# Reviewing a nanobody against a Piromyces CAP-Gly protein

A loop phenylalanine stands out at this site on the CAP-Gly domain-containing protein from Piromyces, sharing the surface with an isoleucine, a tyrosine and several charged side chains. All structures and binding effects described here are computed, not measured in a laboratory.

Target sequence: MASRKRLSSMSSTSSNNEEIPINSIVKVKSTGLEGILLYAGKTDFKDGIWYGIRLFNEGQGKNNGSVNGVYYFDCPPNSGVFVLRKNIELIEAYNPAPVVNQFTPPQSPYGIT

Starting nanobody: QVQLQESGGGLVQAGGSLRLSCAKSGRTSGIKSMGWFRQAPGKEREFVAAIIWLVGIPNYADSVKGRFTILRDKGMNTAYLQMNSLEPEDTAVYYCAADTRFYMRLEDVDFWGQGTQVTVSS

Predicted starting complex, target first:
Amino acid sequence: MASRKRLSSMSSTSSNNEEIPINSIVKVKSTGLEGILLYAGKTDFKDGIWYGIRLFNEGQGKNNGSVNGVYYFDCPPNSGVFVLRKNIELIEAYNPAPVVNQFTPPQSPYGIT
Amino acid sequence: QVQLQESGGGLVQAGGSLRLSCAKSGRTSGIKSMGWFRQAPGKEREFVAAIIWLVGIPNYADSVKGRFTILRDKGMNTAYLQMNSLEPEDTAVYYCAADTRFYMRLEDVDFWGQGTQVTVSS
């Protein structure tokens, strides 16, 4: 009795995909082009999780951060691309906690320090 | 190596403005970012602002957002920090930094300037 259905439901969909922080410097593996990761998530143009990158070399991308009138991120014309996670190499992770002594309080209206 | 020449500090009244400059020279082709840290007496040096050299994208500490602007001029090899709406709490020695990384971390900065005093009087 062979129930071969859904054996891939236990796939490692989350196992090795450490989240790449927004603003990280990345490389598109298929082209070798580098840029800044500015979007990660679902899109209206295609299923799946897509990664929006502003390429450092303007003019080598396919969009301006919007596709079919839907806004995803800011970038110059023809300088953005969307790729799948597997086509991304992390070059330098953005670390939002580089501030020494951690003295960046959330916008307190009274400034108690 | 890389040399950083700073200028533009001084004494200013609260609410005033100053502009710092930092010119890099020497073997600068590997520099990916420039920026400023500051150190008030008795405190640790803290990040203020940085700019990714090639594309001019800035990043700011929350305490200075909206008041400070970092810019760079590739032709002059110079970064600028425009400091507006200065408060006494901004009083510090401001250190220009240059780094072979895109994002600066205090413990990993590759090159430091000599520091420039900024004093904001009430």
């Amino acid at each position: 009795m062979a129930s071969r259905k859904r054996l891939s439901s236990m796939s490692s969909t989350s196992s090795n995909n450490e989240e790449i922080p927004i603003n990280s410097i990345v490389k598109v593996k298929s082209t070798g082009l580098e840029g800044i990761l500015l979007y990660a998530g679902k899109t209206d143009f295609k299923d799946g999780i897509w990664y929006g990158i502003r390429l450092f070399n303007e003019g080598q991308g396919k969009n301006n951060g919007s596709v079919n009138g839907v806004y995803y991120f800011d970038c110059p014309p023809n300088s953005g691309v969307f790729v799948l996670r597997k086509n991304i190499e992390l070059i330098e992770a953005y670390n939002p906690a580089p501030v020494v002594n951690q003295f960046t309080p959330p916008q307190s209206p009274y400034g108690i320090t | 190596q890389v040399q950083l020449q700073e200028s533009g500090g001084g004494l200013v009244q609260a609410g005033g403005s100053l502009r710092l400059s930092c010119a890099k020279s020497g073997r600068t082709s590997g520099i990916k970012s420039m920026g400023w840290f500051r150190q008030a007496p008795g405190k640790e040096r803290e990040f203020v602002a940085a700019i990714i050299w090639l594309v001019g994208i800035p990043n700011y500490a929350d305490s200075v957002k909206g008041r400070f602007t970092i810019l760079r001029d590739k032709g002059m090899n110079t970064a600028y920090l425009q400091m507006n709406s200065l408060e006494p709490e901004d009083t510090a020695v401001y250190y220009c930094a240059a780094d072979t990384r895109f994002y600066m971390r205090l413990e990993d900065v590759d090159f430091w300037g000599q520091g420039t005093q900024v004093t904001v009087s009430s």

Numbering is sequential along each chain rather than by an antibody scheme, and substitutions always refer to the binder. Initially, its CDR2 places Val55 against target Phe56 and Ile57 against target Arg54, while CDR3 contributes Phe102 and Tyr103. This design is the first running best.

## 1. I57E + Y103K + L106I

Under I57E + Y103K + L106I, the predicted interface becomes much weaker, and no reliable pose emerges. Binder Tyr103 normally rests on target Ile25 and Tyr94 and hydrogen-bonds to the Asn23 backbone. A charged lysine may suit that patch poorly, but the simultaneous changes prevent assigning blame.

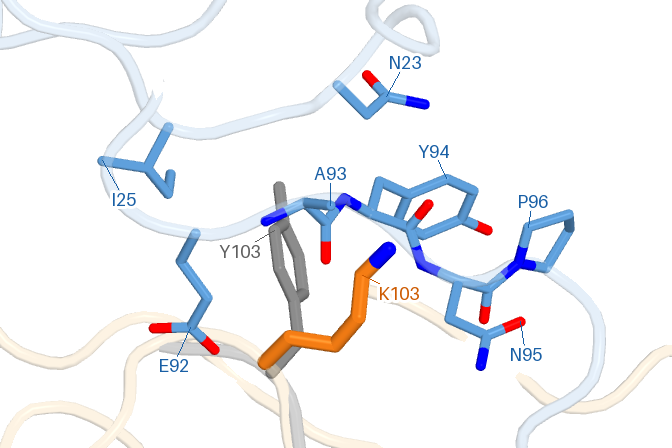
Y103K is overlaid on the earlier pose near target Asn23, Ile25 and Tyr94, with the old side chain gray, the new orange and target residues blue. In every panel, a dashed line is a polar contact in that particular model; the discussion ignores those that don't recur across predictions.

## 2. F102Y

The F102Y variant is predicted to bind better and becomes the running best. The pose shifts, but the CDR3 ring still lies against target Ile25, Phe56 and Glu92, and its backbone still hydrogen-bonds to Glu92. The added hydroxyl reaches target Glu34, and this extra hydrogen bond plausibly explains the gain.

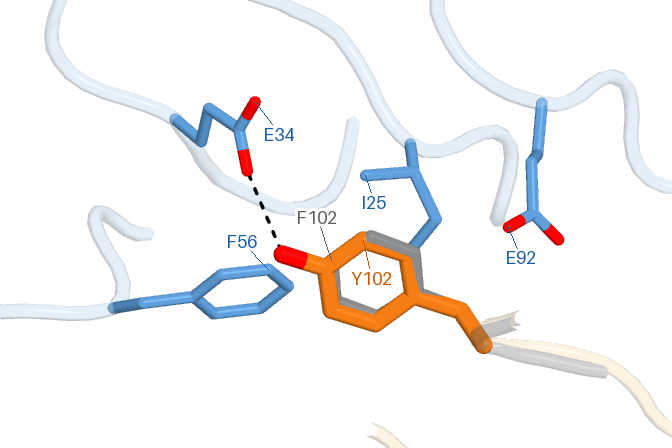
F102Y is shown in the new pose with target Ile25, Glu34, Phe56 and Glu92.

## 3. L54T + Y103F + R105S

Bearing L54T + Y103F + R105S, the binder is expected to bind far less strongly. Binder position 54 gives up a leucine that contacts target Phe56, and 103 loses its hydroxyl; Arg105 has no lasting contact. Without a dependable pose, the cause stays unresolved.

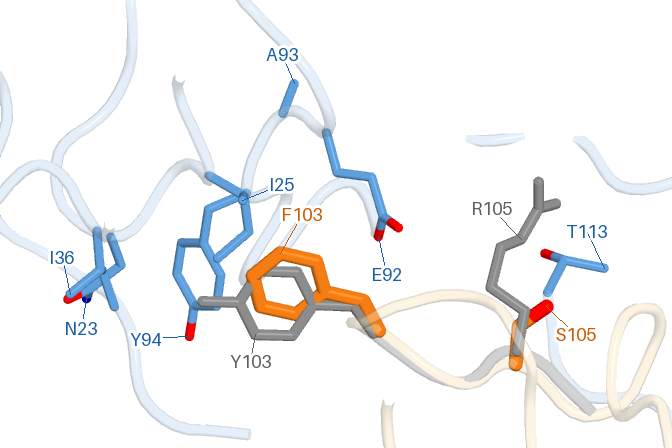
Y103F and R105S are overlaid on the earlier pose near target Asn23, Ile25 and Tyr94.

## 4. N59M + Y102N + Y103F

Predicted engagement by the N59M + Y102N + Y103F variant wanes sharply, leaving no credible pose. Binder Asn59 has no regular target partner. The likelier problem is Asn102, which is short and polar where a ring had covered target Ile25 and Phe56.

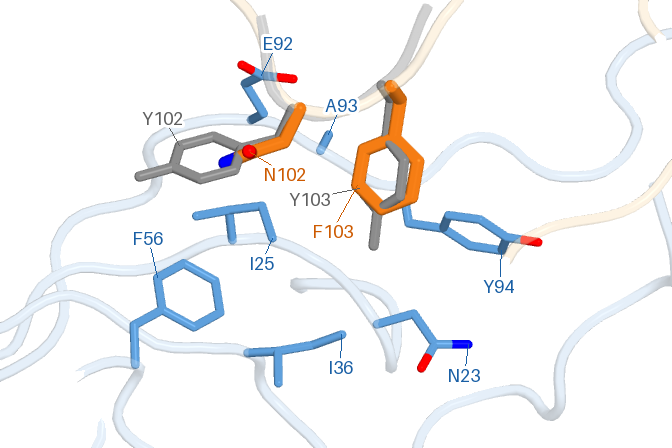
Y103F and Y102N are overlaid on the earlier pose near target Ile25, Phe56 and Tyr94.

## 5. L54F + Y102I + Y103F

With L54F + Y102I + Y103F in the binder, computed affinity falls steeply and the pose is uncertain. All three side chains are hydrophobic, yet each replaces one that contacts the target. Hydrophobicity alone seems insufficient here.

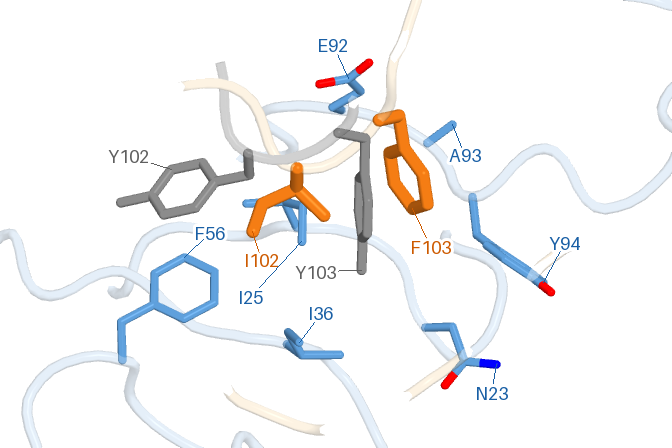
Y103F and Y102I appear with target Asn23, Ile25, Phe56 and Tyr94.

## 6. I52L + L54F + L106M

What I52L + L54F + L106M does is reduce predicted binding. In a shifted pose, binder Phe54 loses the contact leucine made with target Phe56, and position 52 grazes target Ile36 instead of Ile25. Position 106 remains unengaged. A new hydrogen bond from binder Asn59 to the target Thr104 backbone apparently does not compensate.

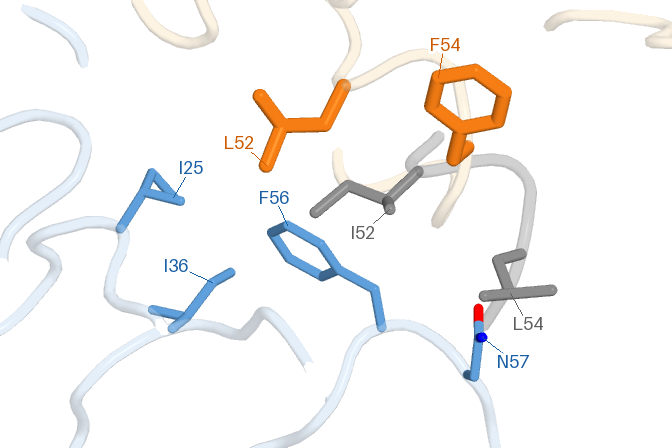
I52L and L54F appear with target Ile25, Ile36 and Phe56.

## 7. L54I + Y102H + L106G

Under L54I + Y102H + L106G, the modelled interface is about as strong as before, so the running best stands. Despite a different pose, binder Ile54 still meets target Phe56. His102 retains the ring's packing and the backbone bond, exchanging the hydrogen bond to target Glu34 for one to Glu92. Another flat ring with a polar edge appears acceptable.

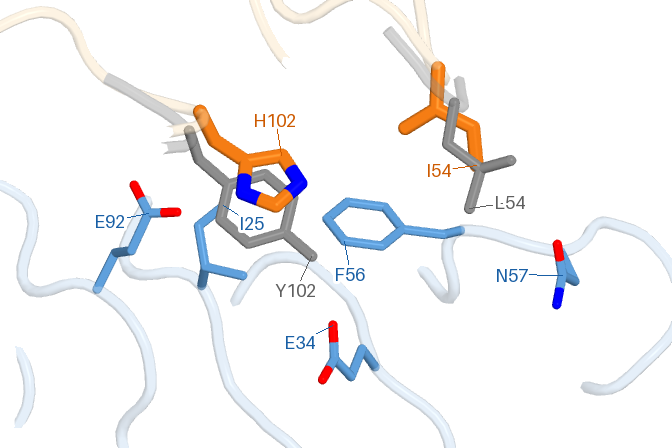
Y102H and L54I appear with target Ile25, Glu34, Phe56 and Glu92.

## 8. L54R

The L54R variant is predicted to bind about equally well and is not carried forward. The pose shifts, with the arginine lying against target Phe56 and hydrogen-bonding to target Asn57. An extra bond need not bring a gain, perhaps because water satisfies these polar groups just as well.

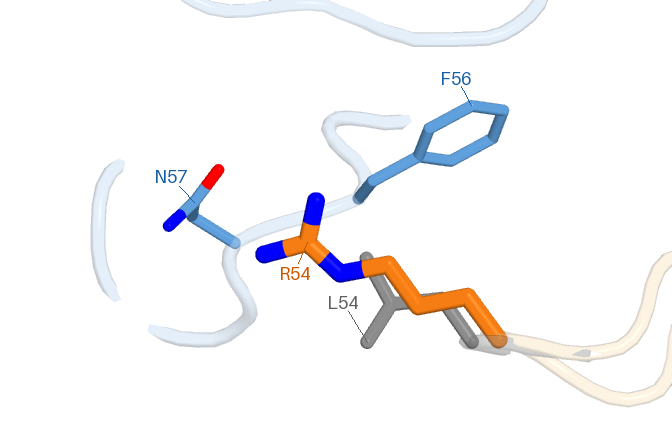
L54R appears with target Phe56 and Asn57.

## 9. I52E + V55Q + Y102N

Bearing I52E + V55Q + Y102N, the binder has far weaker predicted binding and no trustworthy pose. Polar groups replace three side chains that touch target Ile25 or Phe56, probably depriving that nonpolar patch of suitable partners.

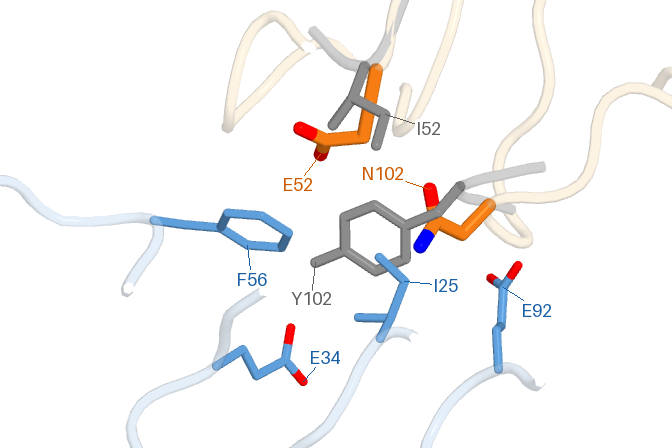
Y102N and I52E are overlaid on the earlier pose near target Ile25, Glu34 and Phe56.

## 10. I52L + L54I + Y102L

Computed engagement by the I52L + L54I + Y102L variant drops greatly, with no settled pose. Both CDR2 substitutions have appeared in variants that kept a pose. Suspicion therefore falls on binder Leu102, which has neither a flat face nor a donor for target Glu34.

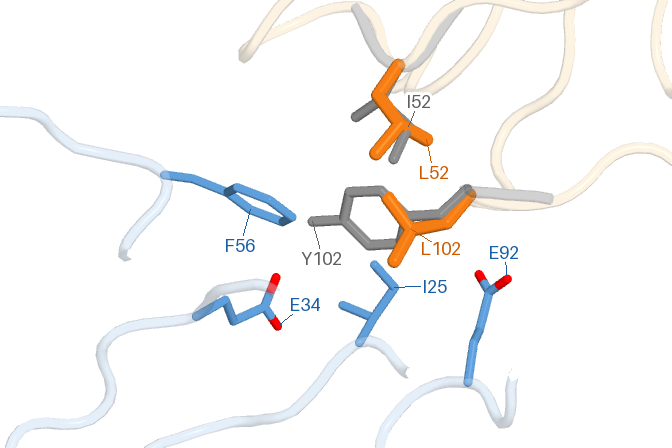
Y102L and I52L are overlaid on the earlier pose near target Ile25, Glu34 and Phe56.

## 11. D99N + Y102V + R105K

With D99N + Y102V + R105K, expected affinity falls a long way, and the binder cannot be placed reliably. Of the residues replaced, only Tyr102 steadily contacts the target. Valine is probably too short to span target Ile25, Phe56 and Glu92.

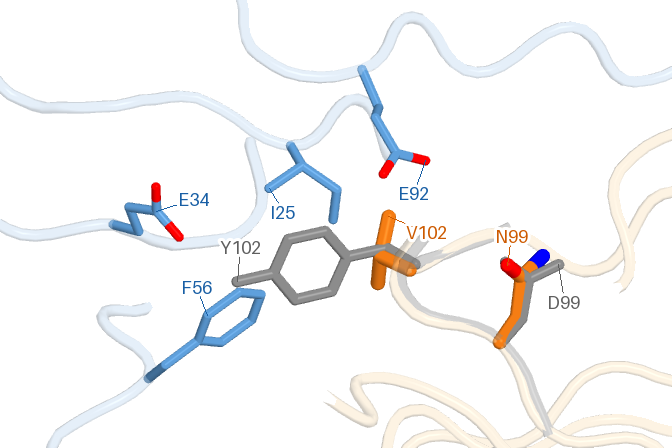
Y102V and D99N are overlaid on the earlier pose near target Ile25, Phe56 and Glu92.

## 12. Y102I

What Y102I does is greatly reduce predicted binding, leaving no convincing pose. This substitution is thus sufficient to account for the loss in variant 5. The starting phenylalanine holds a pose without a hydroxyl, which suggests that the missing ring matters more than the missing bond to target Glu34.

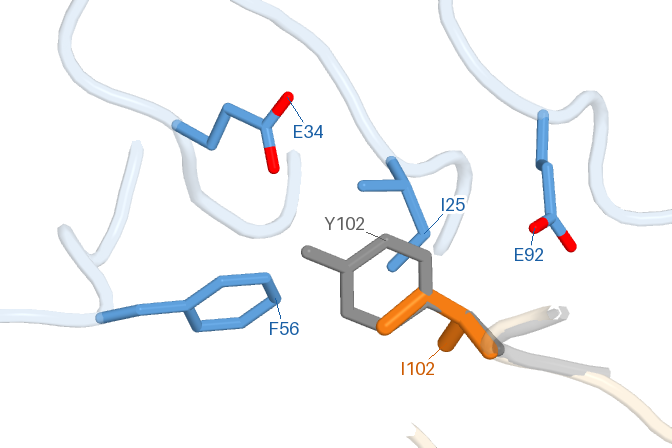
Y102I is overlaid on the earlier pose near target Ile25, Glu34, Phe56 and Glu92.

## 13. L54G + R101K + Y102D

Under L54G + R101K + Y102D, the computed interface becomes far weaker and its geometry unclear. Glycine removes a side chain from beside target Phe56, and lysine replaces an arginine resting on target Glu92. Binder Asp102 would also bring negative charge near target Glu34 and Glu92, inviting repulsion.

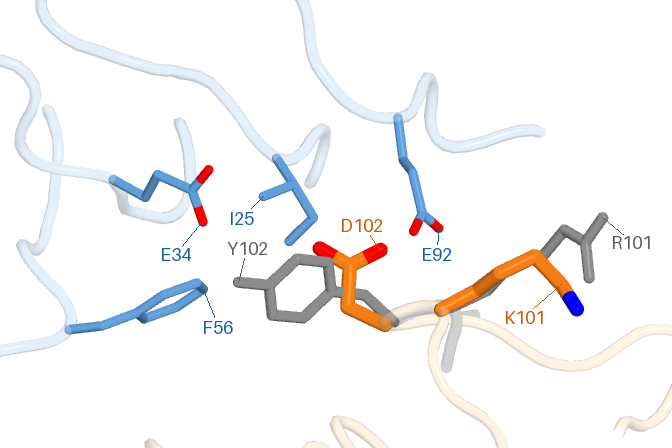
Y102D and R101K are overlaid on the earlier pose near target Glu34, Phe56 and Glu92.

## 14. R101K

The R101K variant is expected to bind about equally, and the running best is unchanged. In a shifted pose, the lysine only brushes target Glu92. Close packing there seems dispensable, at least with the positive charge retained.

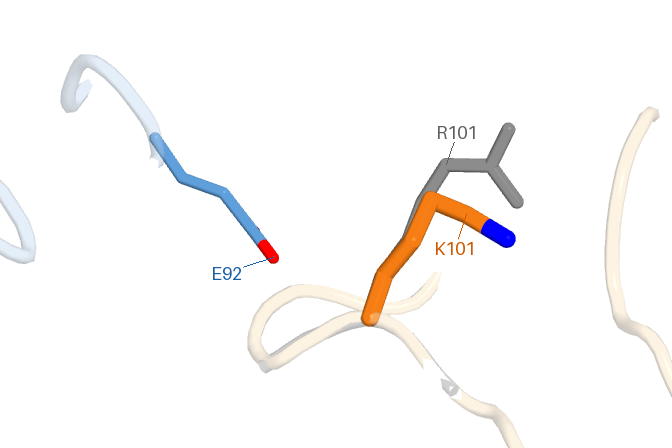
R101K is shown in the new pose beside target Glu92.

## 15. N59F + Y103N + L106N

Bearing N59F + Y103N + L106N, the binder is predicted to bind much less strongly, with no well-defined pose. Binder positions 59 and 106 lack steady contacts in the running best. Asn103 is the likeliest cause, offering little nonpolar surface to target Ile25 and Tyr94.

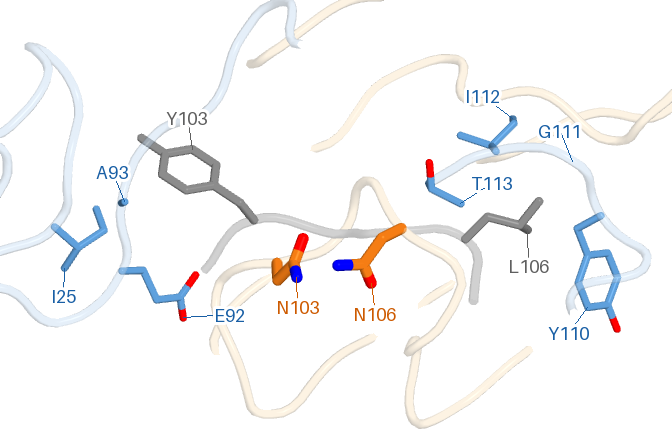
Y103N and L106N are overlaid on the earlier pose near target Ile25, Glu92 and Ala93.

## 16. L54M + Y102T + R105I

Modelled engagement by the L54M + Y102T + R105I variant declines severely, and no firm pose remains. Binder Thr102 keeps a hydroxyl, but probably cannot reach target Glu34 or cover Ile25 and Phe56. Its effect is not isolated from the other two substitutions.

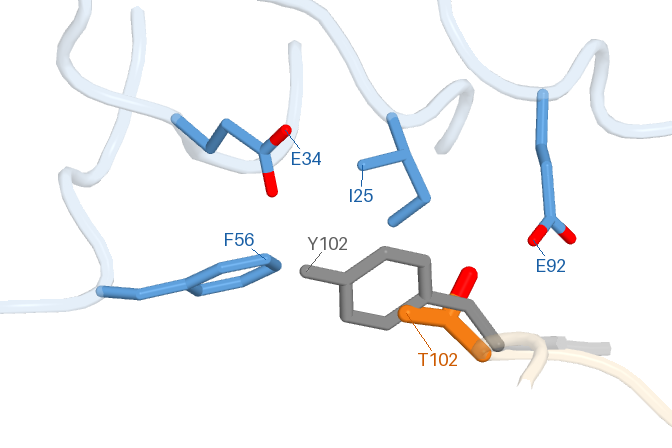
Y102T is overlaid on the earlier pose near target Ile25, Glu34 and Phe56.

## 17. L54S + Y103L + D108N

With L54S + Y103L + D108N, predicted affinity rises, giving a new running best in a different pose. Binder Leu103 loses the hydrogen bond to target Asn23, keeps the backbone bond to Glu92, and nestles against Ile25, Tyr94 and now Glu92. Ser54 only skims target Phe56, while Asn108 has no stable contact. Leucine may fit the patch better, and removing an aspartate may help near an acidic site, but no substitution can be credited individually.

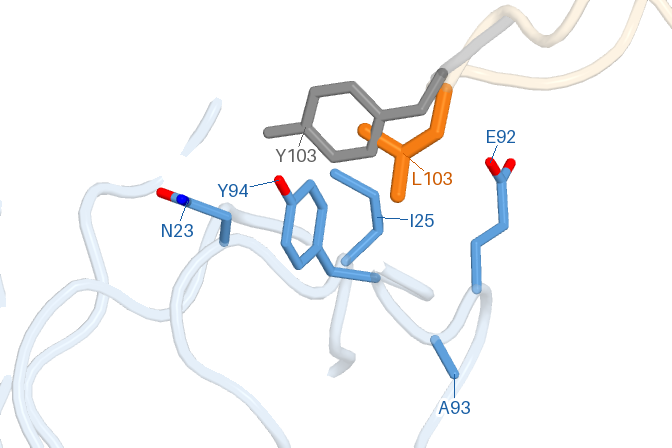
Y103L is shown in the new pose with target Asn23, Ile25, Glu92 and Tyr94.

## The resulting design

The overall best carries L54S + F102Y + Y103L + D108N. Its predicted binding is far better than that of the starting design, with moderate confidence in the interface.

Final sequence: QVQLQESGGGLVQAGGSLRLSCAKSGRTSGIKSMGWFRQAPGKEREFVAAIIWSVGIPNYADSVKGRFTILRDKGMNTAYLQMNSLEPEDTAVYYCAADTRYLMRLENVDFWGQGTQVTVSS

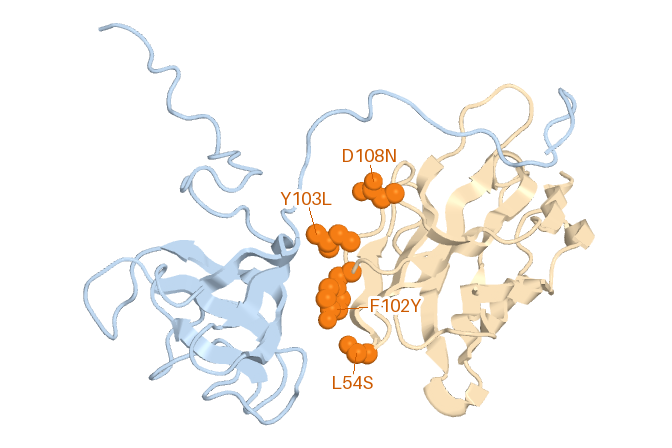
The final complex has the target in pale blue, the binder in pale orange and side chains changed from the start as orange spheres.

## What the predictions favor

Above all, the predictions favor an aromatic ring at binder position 102, against target Ile25, Phe56 and Glu92. Tyrosine adds a hydrogen bond to Glu34 and improves on phenylalanine, while histidine is tolerated in one combination. Avoid nonaromatic residues here: every variant carrying one loses its pose, although only isoleucine is tested alone.

At binder position 103, leucine or tyrosine covers target Ile25 and Tyr94, and the bond to Asn23 appears optional. Lysine, asparagine and even phenylalanine occur only in poorly predicted combinations, so they warrant caution. Preserve the backbone hydrogen bonds from both 102 and 103 to target Glu92.

Around this core, binder Ile52 and Val55 supply nonpolar contact with target Phe56, and Ile57 rests on target Arg54; polar replacements fare badly in the combinations tried. There is more freedom at binder position 101, which accepts arginine or lysine, and at 54, which accommodates side chains as different as serine and arginine.